The starting design was an 89-residue minibinder of helices and strands, directed at an NAD(P)-binding domain-containing protein from Thermus scotoductus. It could not be placed on the target with confidence, so how it sat there was uncertain. All structures and effects on binding described here came from computation, and none was measured.

Target sequence: MLGLIGLGRMGLSMAKRWRARSLPVVGYDPDLEAQARARKEGIRVASSLADLAGQLTSPKTFWLMVPAGAVDSVLEGLAPYLSPEDLVVDGGNSFYRESQRRGEALAQKGVGFVDVGVSGFPG

Starting binder sequence: MSEEEEKIEEKIADGLLKALYLNLIKAGLLRLEEIDPEKLGGEFMKELRKLVKKMSEDAESLTYPVADGPGVFFEIRLYNVPKRRRKKR

Predicted starting complex, target first:
Amino acid sequence: MLGLIGLGRMGLSMAKRWRARSLPVVGYDPDLEAQARARKEGIRVASSLADLAGQLTSPKTFWLMVPAGAVDSVLEGLAPYLSPEDLVVDGGNSFYRESQRRGEALAQKGVGFVDVGVSGFPG
Amino acid sequence: MSEEEEKIEEKIADGLLKALYLNLIKAGLLRLEEIDPEKLGGEFMKELRKLVKKMSEDAESLTYPVADGPGVFFEIRLYNVPKRRRKKR
């Protein structure tokens, strides 16, 4: 069971495809309309970050599909639920210096950090 | 949104699933042999095996194509990925 934070257009698309490939996912988004849309598509959605963390198998994996500007706020909200050996994946195309800073901070807690970007397409 | 852009988004979402599996395997949270190849499809598994080999120990980044054709690529950058708990040194 994996956590996916950010249920906008791409996050929801990923959740649907990951579920179709038999990858169990629990989603979360602070926007209640985003939560409702995801549930309508059959995606399991947590009501809070605490609820999300409680539904994940340890060591936990959180995949962030939020805009790069929102990553720090999400990490702050996740901090009480992060334990050693947990993994955070930032899928929001963050700037590498911000990813370095975030990774160093999480490493102090024994938490892994990875960013994933897509390059080469227009725009 | 054009239909071509929608097809690209589908391929990106599928490629992000490969990135997820790579991260789980690198972190020691999943072993490649635990994955049922029939659930993911043979082509997906073939590509995943190639990427696991490329993402061998301590790579700081990995770039791979999202789809055949002009280059849309994933770039995975590792900042701290815990492996199985090891003794402190």

Each mutant was made from and compared with the template, meaning the best design up to that point, which was initially the starting design.

Glu9Trp, in the binder's first helix, left predicted binding essentially unchanged. It exchanged a negative charge for a large aromatic ring, but neither version had a reliable placement from which contacts could be read.

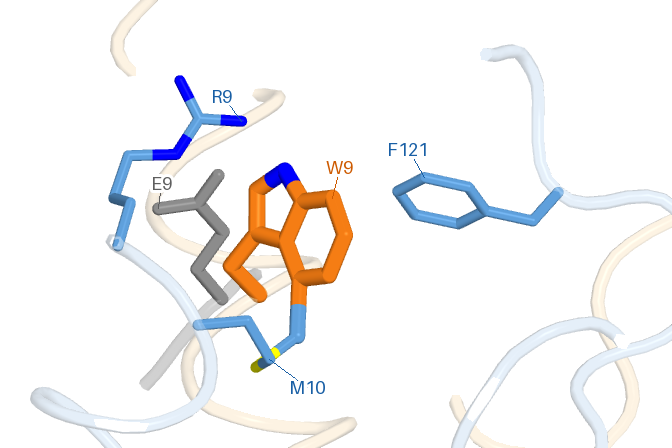
Binder substitution Glu9Trp, with the old side chain in gray, the new one in orange, and target residues Arg9, Met10 and Phe121 in blue. Throughout, dashed lines are the polar contacts of just the one model drawn; only those that persist from model to model count as bonds in the text.

In the binder's second strand, Arg77Tyr was computed to be neutral. Tyrosine generally suits a strand, yet putting it in place of the positively charged arginine left the binder's position unresolved.

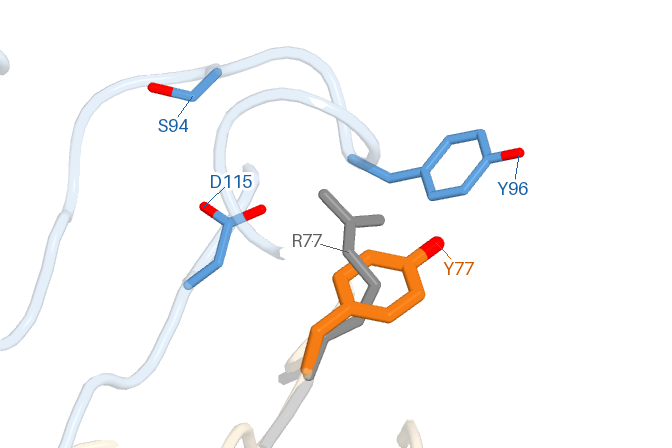
Binder substitution Arg77Tyr with target Ser94, Tyr96 and Asp115.

Arg77His and Tyr79Met, made together in the same strand, were expected to have little effect on affinity. One shortened a basic side chain and the other replaced an aromatic ring with a flexible nonpolar group. The modelled complex remained uncertain.

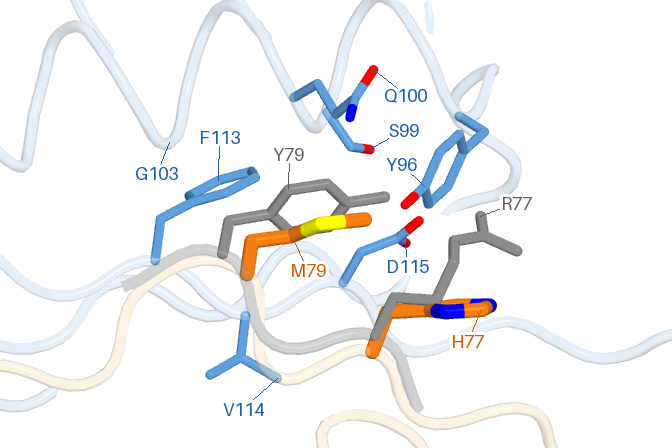
Binder substitutions Arg77His and Tyr79Met with target residues including Tyr96, Gln100, Phe113 and Asp115.

With Tyr79His alone, predicted binding was about that of the template. This strand position now held a smaller, more polar ring, for which no partner on the target could be assigned.

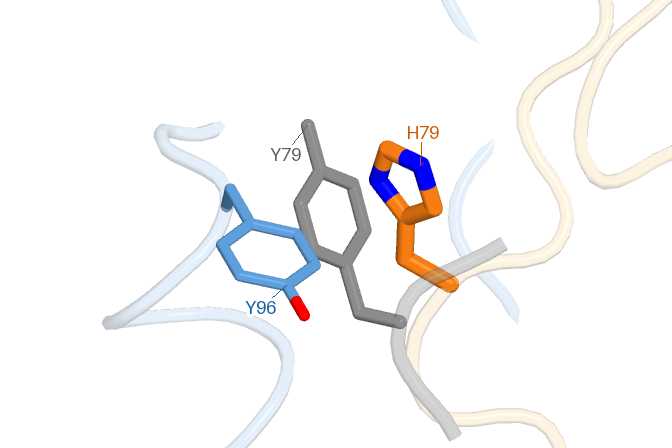
Binder substitution Tyr79His with target Tyr96, the old binder laid onto the new pose.

Val66Leu, in a binder loop, was predicted neither to strengthen nor to weaken binding appreciably. The side chain grew by one carbon and stayed hydrophobic, and the binder still lacked a dependable orientation.

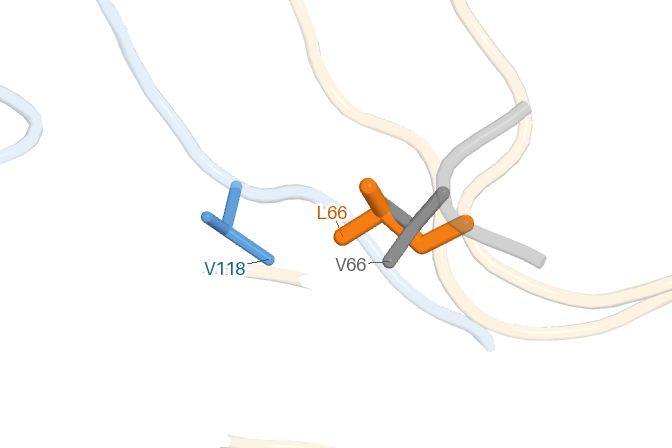
Binder substitution Val66Leu with target Val118.

The combination of Leu17Lys in the first helix and Phe44Glu in the second was computed to be unfavorable. Both put a charge where a hydrophobic side chain had been, which could have disturbed packing within the binder or against the target. There were no trustworthy contacts to settle this, and neither substitution was tested alone.

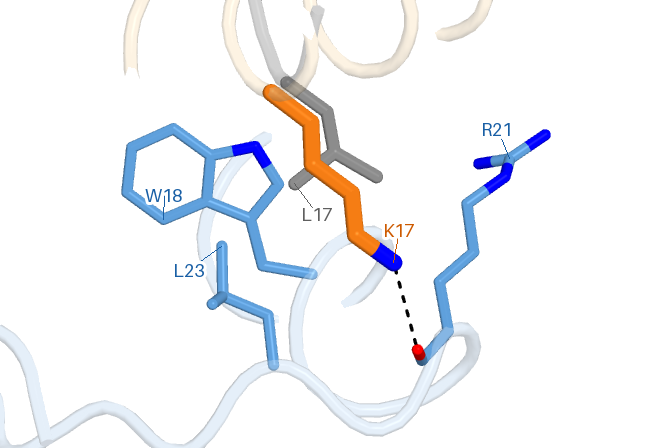
Binder substitution Leu17Lys with target Trp18, Arg21 and Leu23.

Glu9Asn in the first helix, paired with Leu78Glu in the second strand, made little difference to predicted affinity. The pair removed a carboxylate from the helix and added one to the strand, without yielding a well-defined complex.

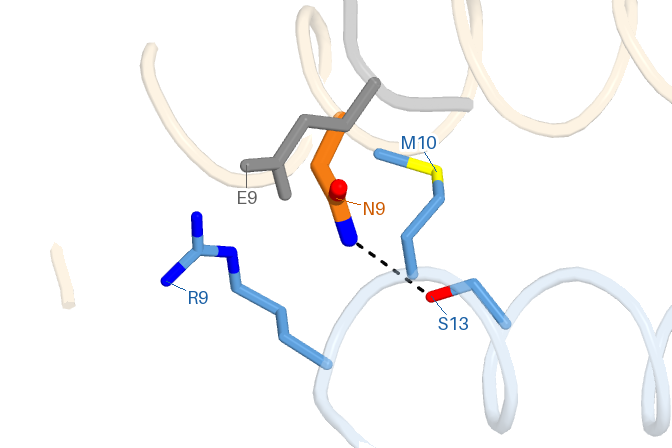
Binder substitution Glu9Asn with target Arg9, Met10 and Ser13.

A mutant carrying Glu9Leu and the loop substitution Leu30Val was computed to be on a par with the template. It made the helix position hydrophobic and trimmed the loop side chain, but its placement was still in doubt.

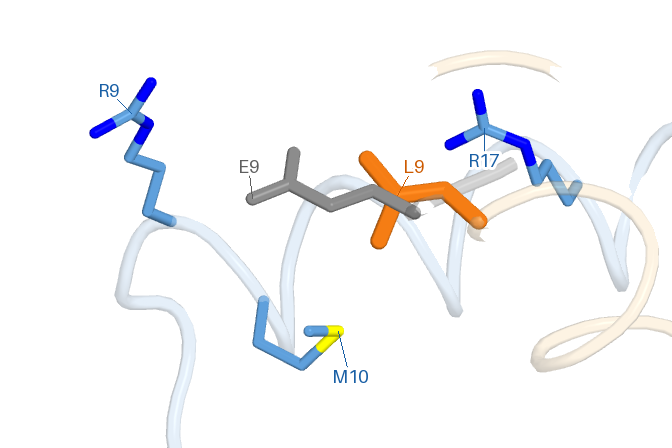
Binder substitution Glu9Leu with target Arg9, Met10 and Arg17.

Leu16Gln in the first helix, together with Arg85Glu in the C-terminal tail, was expected to reduce affinity. The loss of hydrophobic surface on the helix or the charge reversal in the basic tail might have been responsible, though the models were too uncertain to say.

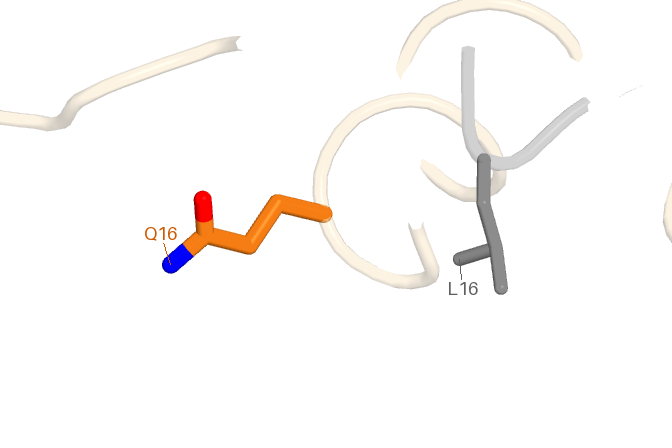
Binder substitution Leu16Gln, the old binder laid onto the new pose, with no target residue close enough to be drawn.

For Glu9Thr, the computed effect was negligible, and the small hydroxyl-bearing residue brought no clearer placement. Aromatic, aliphatic and polar replacements at this helix position had thus all fared alike, suggesting that it was not what limited the starting design.

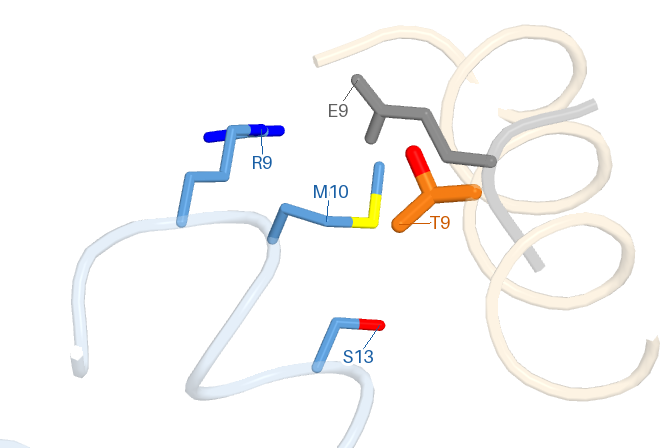
Binder substitution Glu9Thr with target Arg9, Met10 and Ser13.

When Ala19Trp in the first helix was combined with Gly71Tyr in a loop, predicted binding was weaker. Each replaced a very small residue with a bulky aromatic one. Crowding or lost loop flexibility was a plausible cause, but no reliable contacts were available to support either.

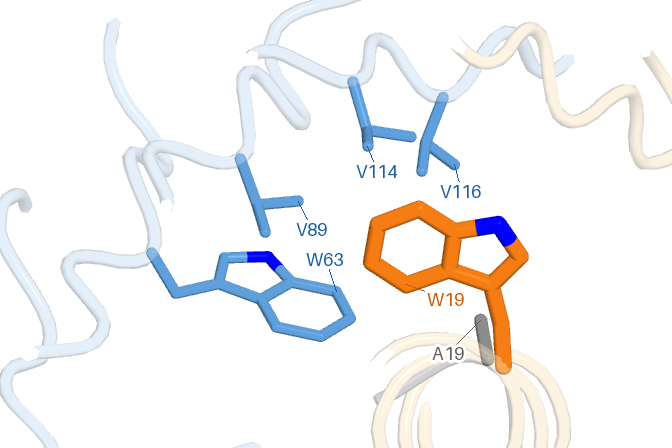
Binder substitution Ala19Trp with target Trp63, Val89, Val114 and Val116.

Asn23Ile in the first helix and Phe74Ile in the second strand were together predicted to strengthen binding greatly. The template had offered no interpretable contacts, whereas this mutant adopted a defined position against the target's strands. Binder Ile23 rested against target Val89 and Val114, and binder Ile74 against target Val118.

Valine side chains offer no hydrogen-bonding partner to an asparagine amide, so isoleucine was probably much easier to bury at position 23. At position 74, a compact branched side chain may have fitted better than a phenyl ring. The two contributions were not separated, and both substitutions were carried forward in the new template.

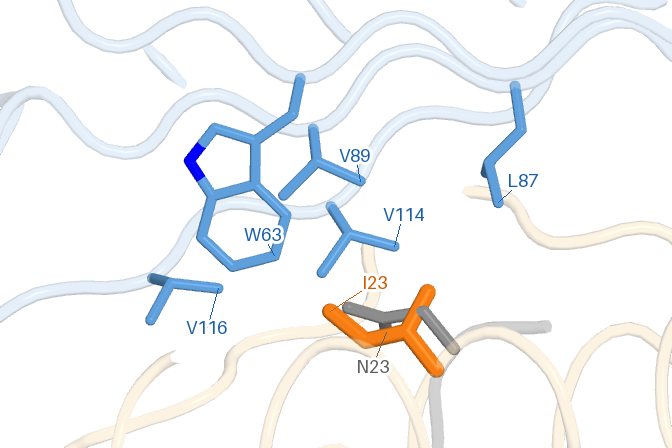
Binder substitution Asn23Ile with target Trp63, Leu87, Val89, Val114 and Val116.

Glu10Asp, in the first helix, was expected to leave affinity about the same. Binder Glu10 had lain against Arg17 on a target helix. The shorter aspartate kept that contact and added a salt bridge and a backbone hydrogen bond to the same arginine. Such polar interactions compete with water, which may explain why they brought no net gain, and the substitution was not kept.

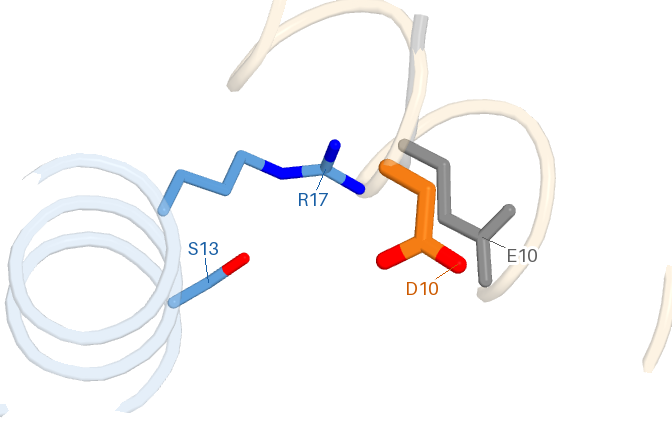
Binder substitution Glu10Asp with target Ser13 and Arg17.

Glu9Leu, this time accompanied by Lys88Arg in the tail, was computed to be neither favorable nor unfavorable. Binder Glu9 had formed a salt bridge with target Arg9, while leucine instead packed against target Arg9 and Met10. Binder Leu16 also gained a contact with target Met65, and neither residue at binder position 88 engaged the target consistently. Nonpolar packing appeared to compensate roughly for the lost charge pair, and the template was retained.

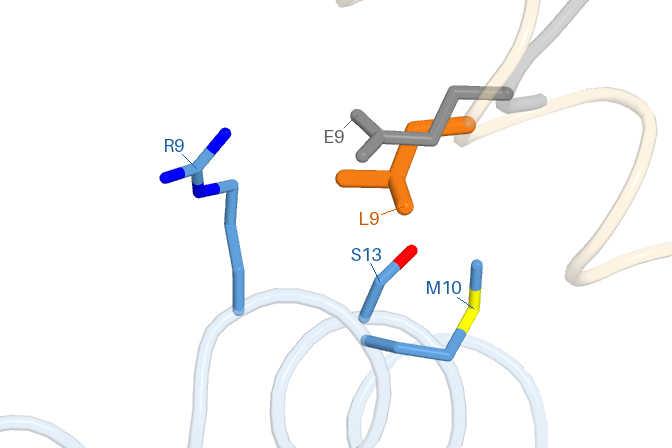
Binder substitution Glu9Leu with target Arg9, Met10 and Ser13.

The single substitution Ala19Tyr, in the first helix, was predicted to weaken binding severely. Alanine had only grazed target Trp63 and Val116, and tyrosine, for all its size, merely brushed Val116. Elsewhere, binder Asp14 lost its salt bridge to target Arg17, binder Leu16 parted from target Met10, and binder Arg77 no longer packed against target Asp115. New contacts from binder Ile76 to target Val114 and Val116 did not make up the difference.

Losses on both the helix and the strand suggested that the ring had too little room and shifted the binder. The earlier mutant containing Ala19Trp was consistent with a need for a small residue here, although it had also carried a second substitution. Ala19 stayed in the template.

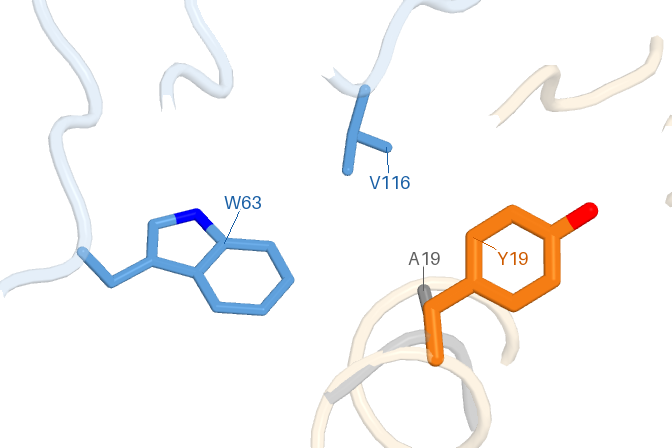
Binder substitution Ala19Tyr with target Trp63 and Val116.

With Ile23Tyr in the first helix and Phe73His in the second strand, predicted binding was far weaker. Binder Ile23 had contacted target Val89 and Val114, whereas tyrosine kept Val114 and met Leu87 in place of Val89. Packing changed along the helix as well. Binder Leu20 lost target Trp18, binder Leu16 moved from target Met10 to Met65 and Val116, and binder Ala13 picked up target Met14.

Binder His73 preserved the main-chain hydrogen bond that phenylalanine had made with target Ser119. The likelier cause was therefore the long, polar-tipped tyrosine displacing the helix from an aliphatic patch, though the paired design could not establish this. Neither substitution was adopted.

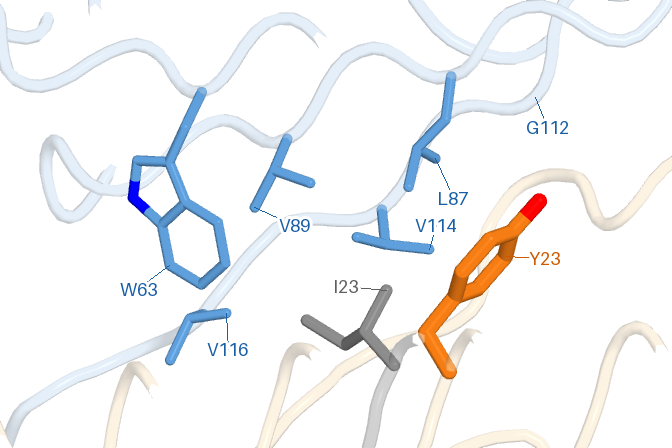
Binder substitution Ile23Tyr with target residues including Leu87, Val89 and Val114.

Phe73Ser in the second strand and Arg84Lys in the tail produced no appreciable change in predicted affinity. Serine kept the main-chain bond to target Ser119 and added another hydrogen bond to that residue. Binder Lys84 lay against target Pro59, where arginine had made no lasting contact, and binder Ile8, Ile12 and Val72 gained packing with target Phe121. Since phenylalanine, histidine and serine all made the same backbone bond, position 73 seemed to act mainly through its main chain. The template did not change.

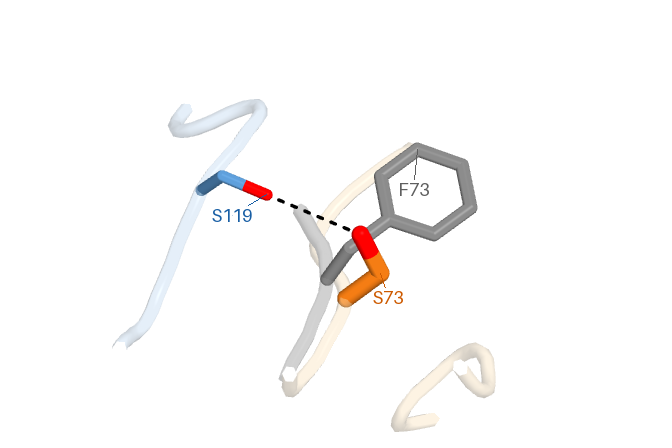
Binder substitution Phe73Ser with target Ser119.

Gly69Val, in the loop preceding the second strand, was computed to be favorable. Glycine had made no persistent contact, while valine packed against Pro122 near the end of the target chain, as did binder Val72. A small hydrophobic side chain suits the nonpolar face of a proline ring, and it may also have restricted the loop's motion. Val69 became part of the template.

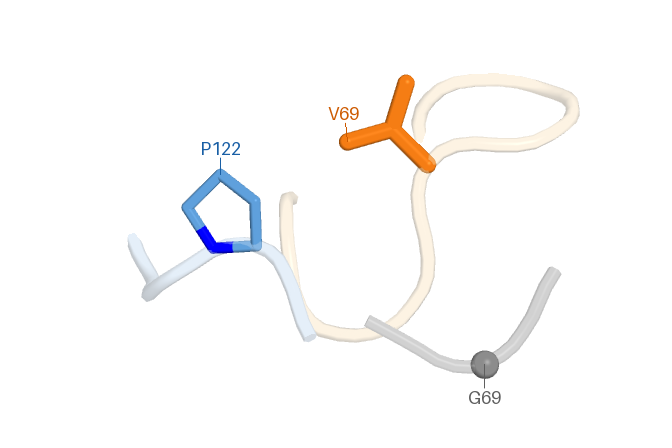
Binder substitution Gly69Val with target Pro122, the old binder laid onto the new pose.

Ile8Ala in the first helix, combined with Asn80Phe at the end of the second strand, was expected to enhance affinity. Binder Ile8 had rested on target Pro122, whereas alanine only lightly touched target Phe121. Binder Asn80 had contacted target Ala107 and Gly112 and formed a hydrogen bond to the backbone of target Val111. Phenylalanine gave up that bond and lay across target Ala107, Gly110 and Val111, while keeping the main-chain pairing with target Phe113.

Elsewhere, binder Glu5 gained a salt bridge to target Arg9, binder Glu9 a hydrogen bond to target Ser13, and binder Ile12 a contact with target Phe121. Binder Tyr21 and Val72 lost their contacts with target Leu23 and Pro122, respectively. The small target residues around Phe80 may have left an open surface for a flat ring, and Ala8 may have let the helix settle differently, but neither could be credited alone. Both were carried forward.

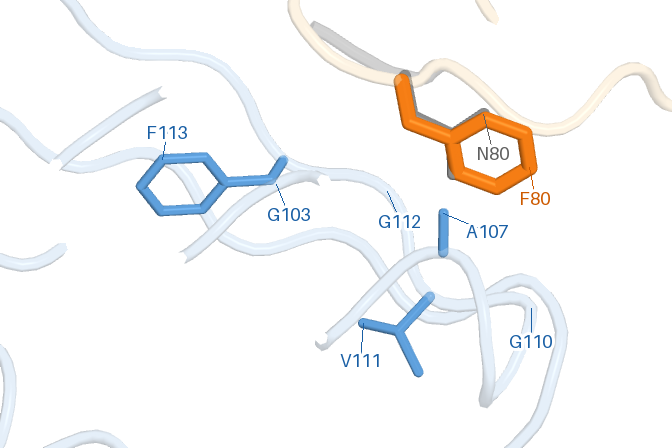
Binder substitution Asn80Phe with target residues including Ala107, Gly110, Val111 and Phe113.

This mutant was the best design overall, differing from the start by Ile8Ala, Asn23Ile, Gly69Val, Phe74Ile and Asn80Phe. Its predicted binding was far stronger than that of the starting design, and its interface was modelled with confidence. The contacts first seen for binder Val69 and Ile74 were no longer among its steady ones, so their role in this complex was less certain.

Final binder sequence: MSEEEEKAEEKIADGLLKALYLILIKAGLLRLEEIDPEKLGGEFMKELRKLVKKMSEDAESLTYPVADVPGVFIEIRLYFVPKRRRKKR

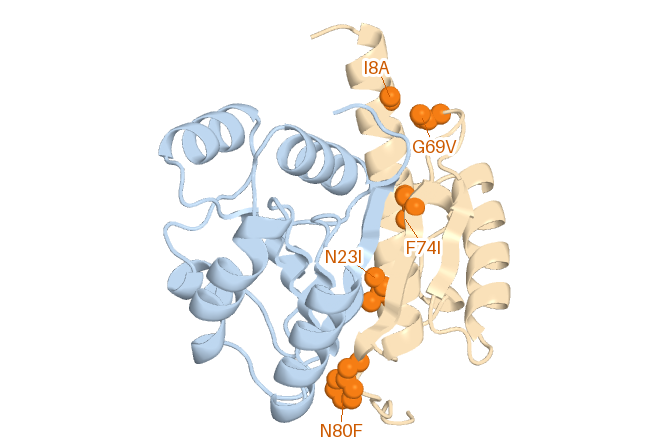
The whole final complex, with the target in pale blue, the binder in pale orange, and the side chains that differ from the start as orange spheres.

Taken together, the predictions favored a binder that laid a hydrophobic helix face against the target and paired a strand with the target's own. On the helix, binder Ile12, Leu16 and Leu20 covered a surface that included target Met10, Met14, Trp18, Trp63 and Val118. A small residue was preferred at binder position 19, over target Val116, and a branched aliphatic one at position 23, against target Leu87, Val89 and Val114. Alongside this face, the acidic binder residues Glu5, Glu9, Glu10 and Asp14 met target Arg9, Arg17 and Arg21, although positions 9 and 10 tolerated the replacements tried.

On the strand, binder residues 73, 75 and 77 made main-chain hydrogen bonds with target Ser119, Gly117 and Asp115, respectively, and residues 79 and 80 with target Phe113. The side chain appeared to matter little at position 73, whereas binder Arg77 added a salt bridge to target Asp115, and binder Tyr79 and Phe80 added aromatic packing. In the preceding loop, the predictions favored valine over glycine at position 69.

The clearest things to avoid were bulky aromatic residues at binder position 19 and probably at position 23. Polar or charged replacements for binder Leu16 and Leu17 also looked unfavorable, though only paired substitutions supported this. Extra polar contacts did not by themselves improve predicted binding, which appeared to depend more on nonpolar side chains sized to the space the target offered.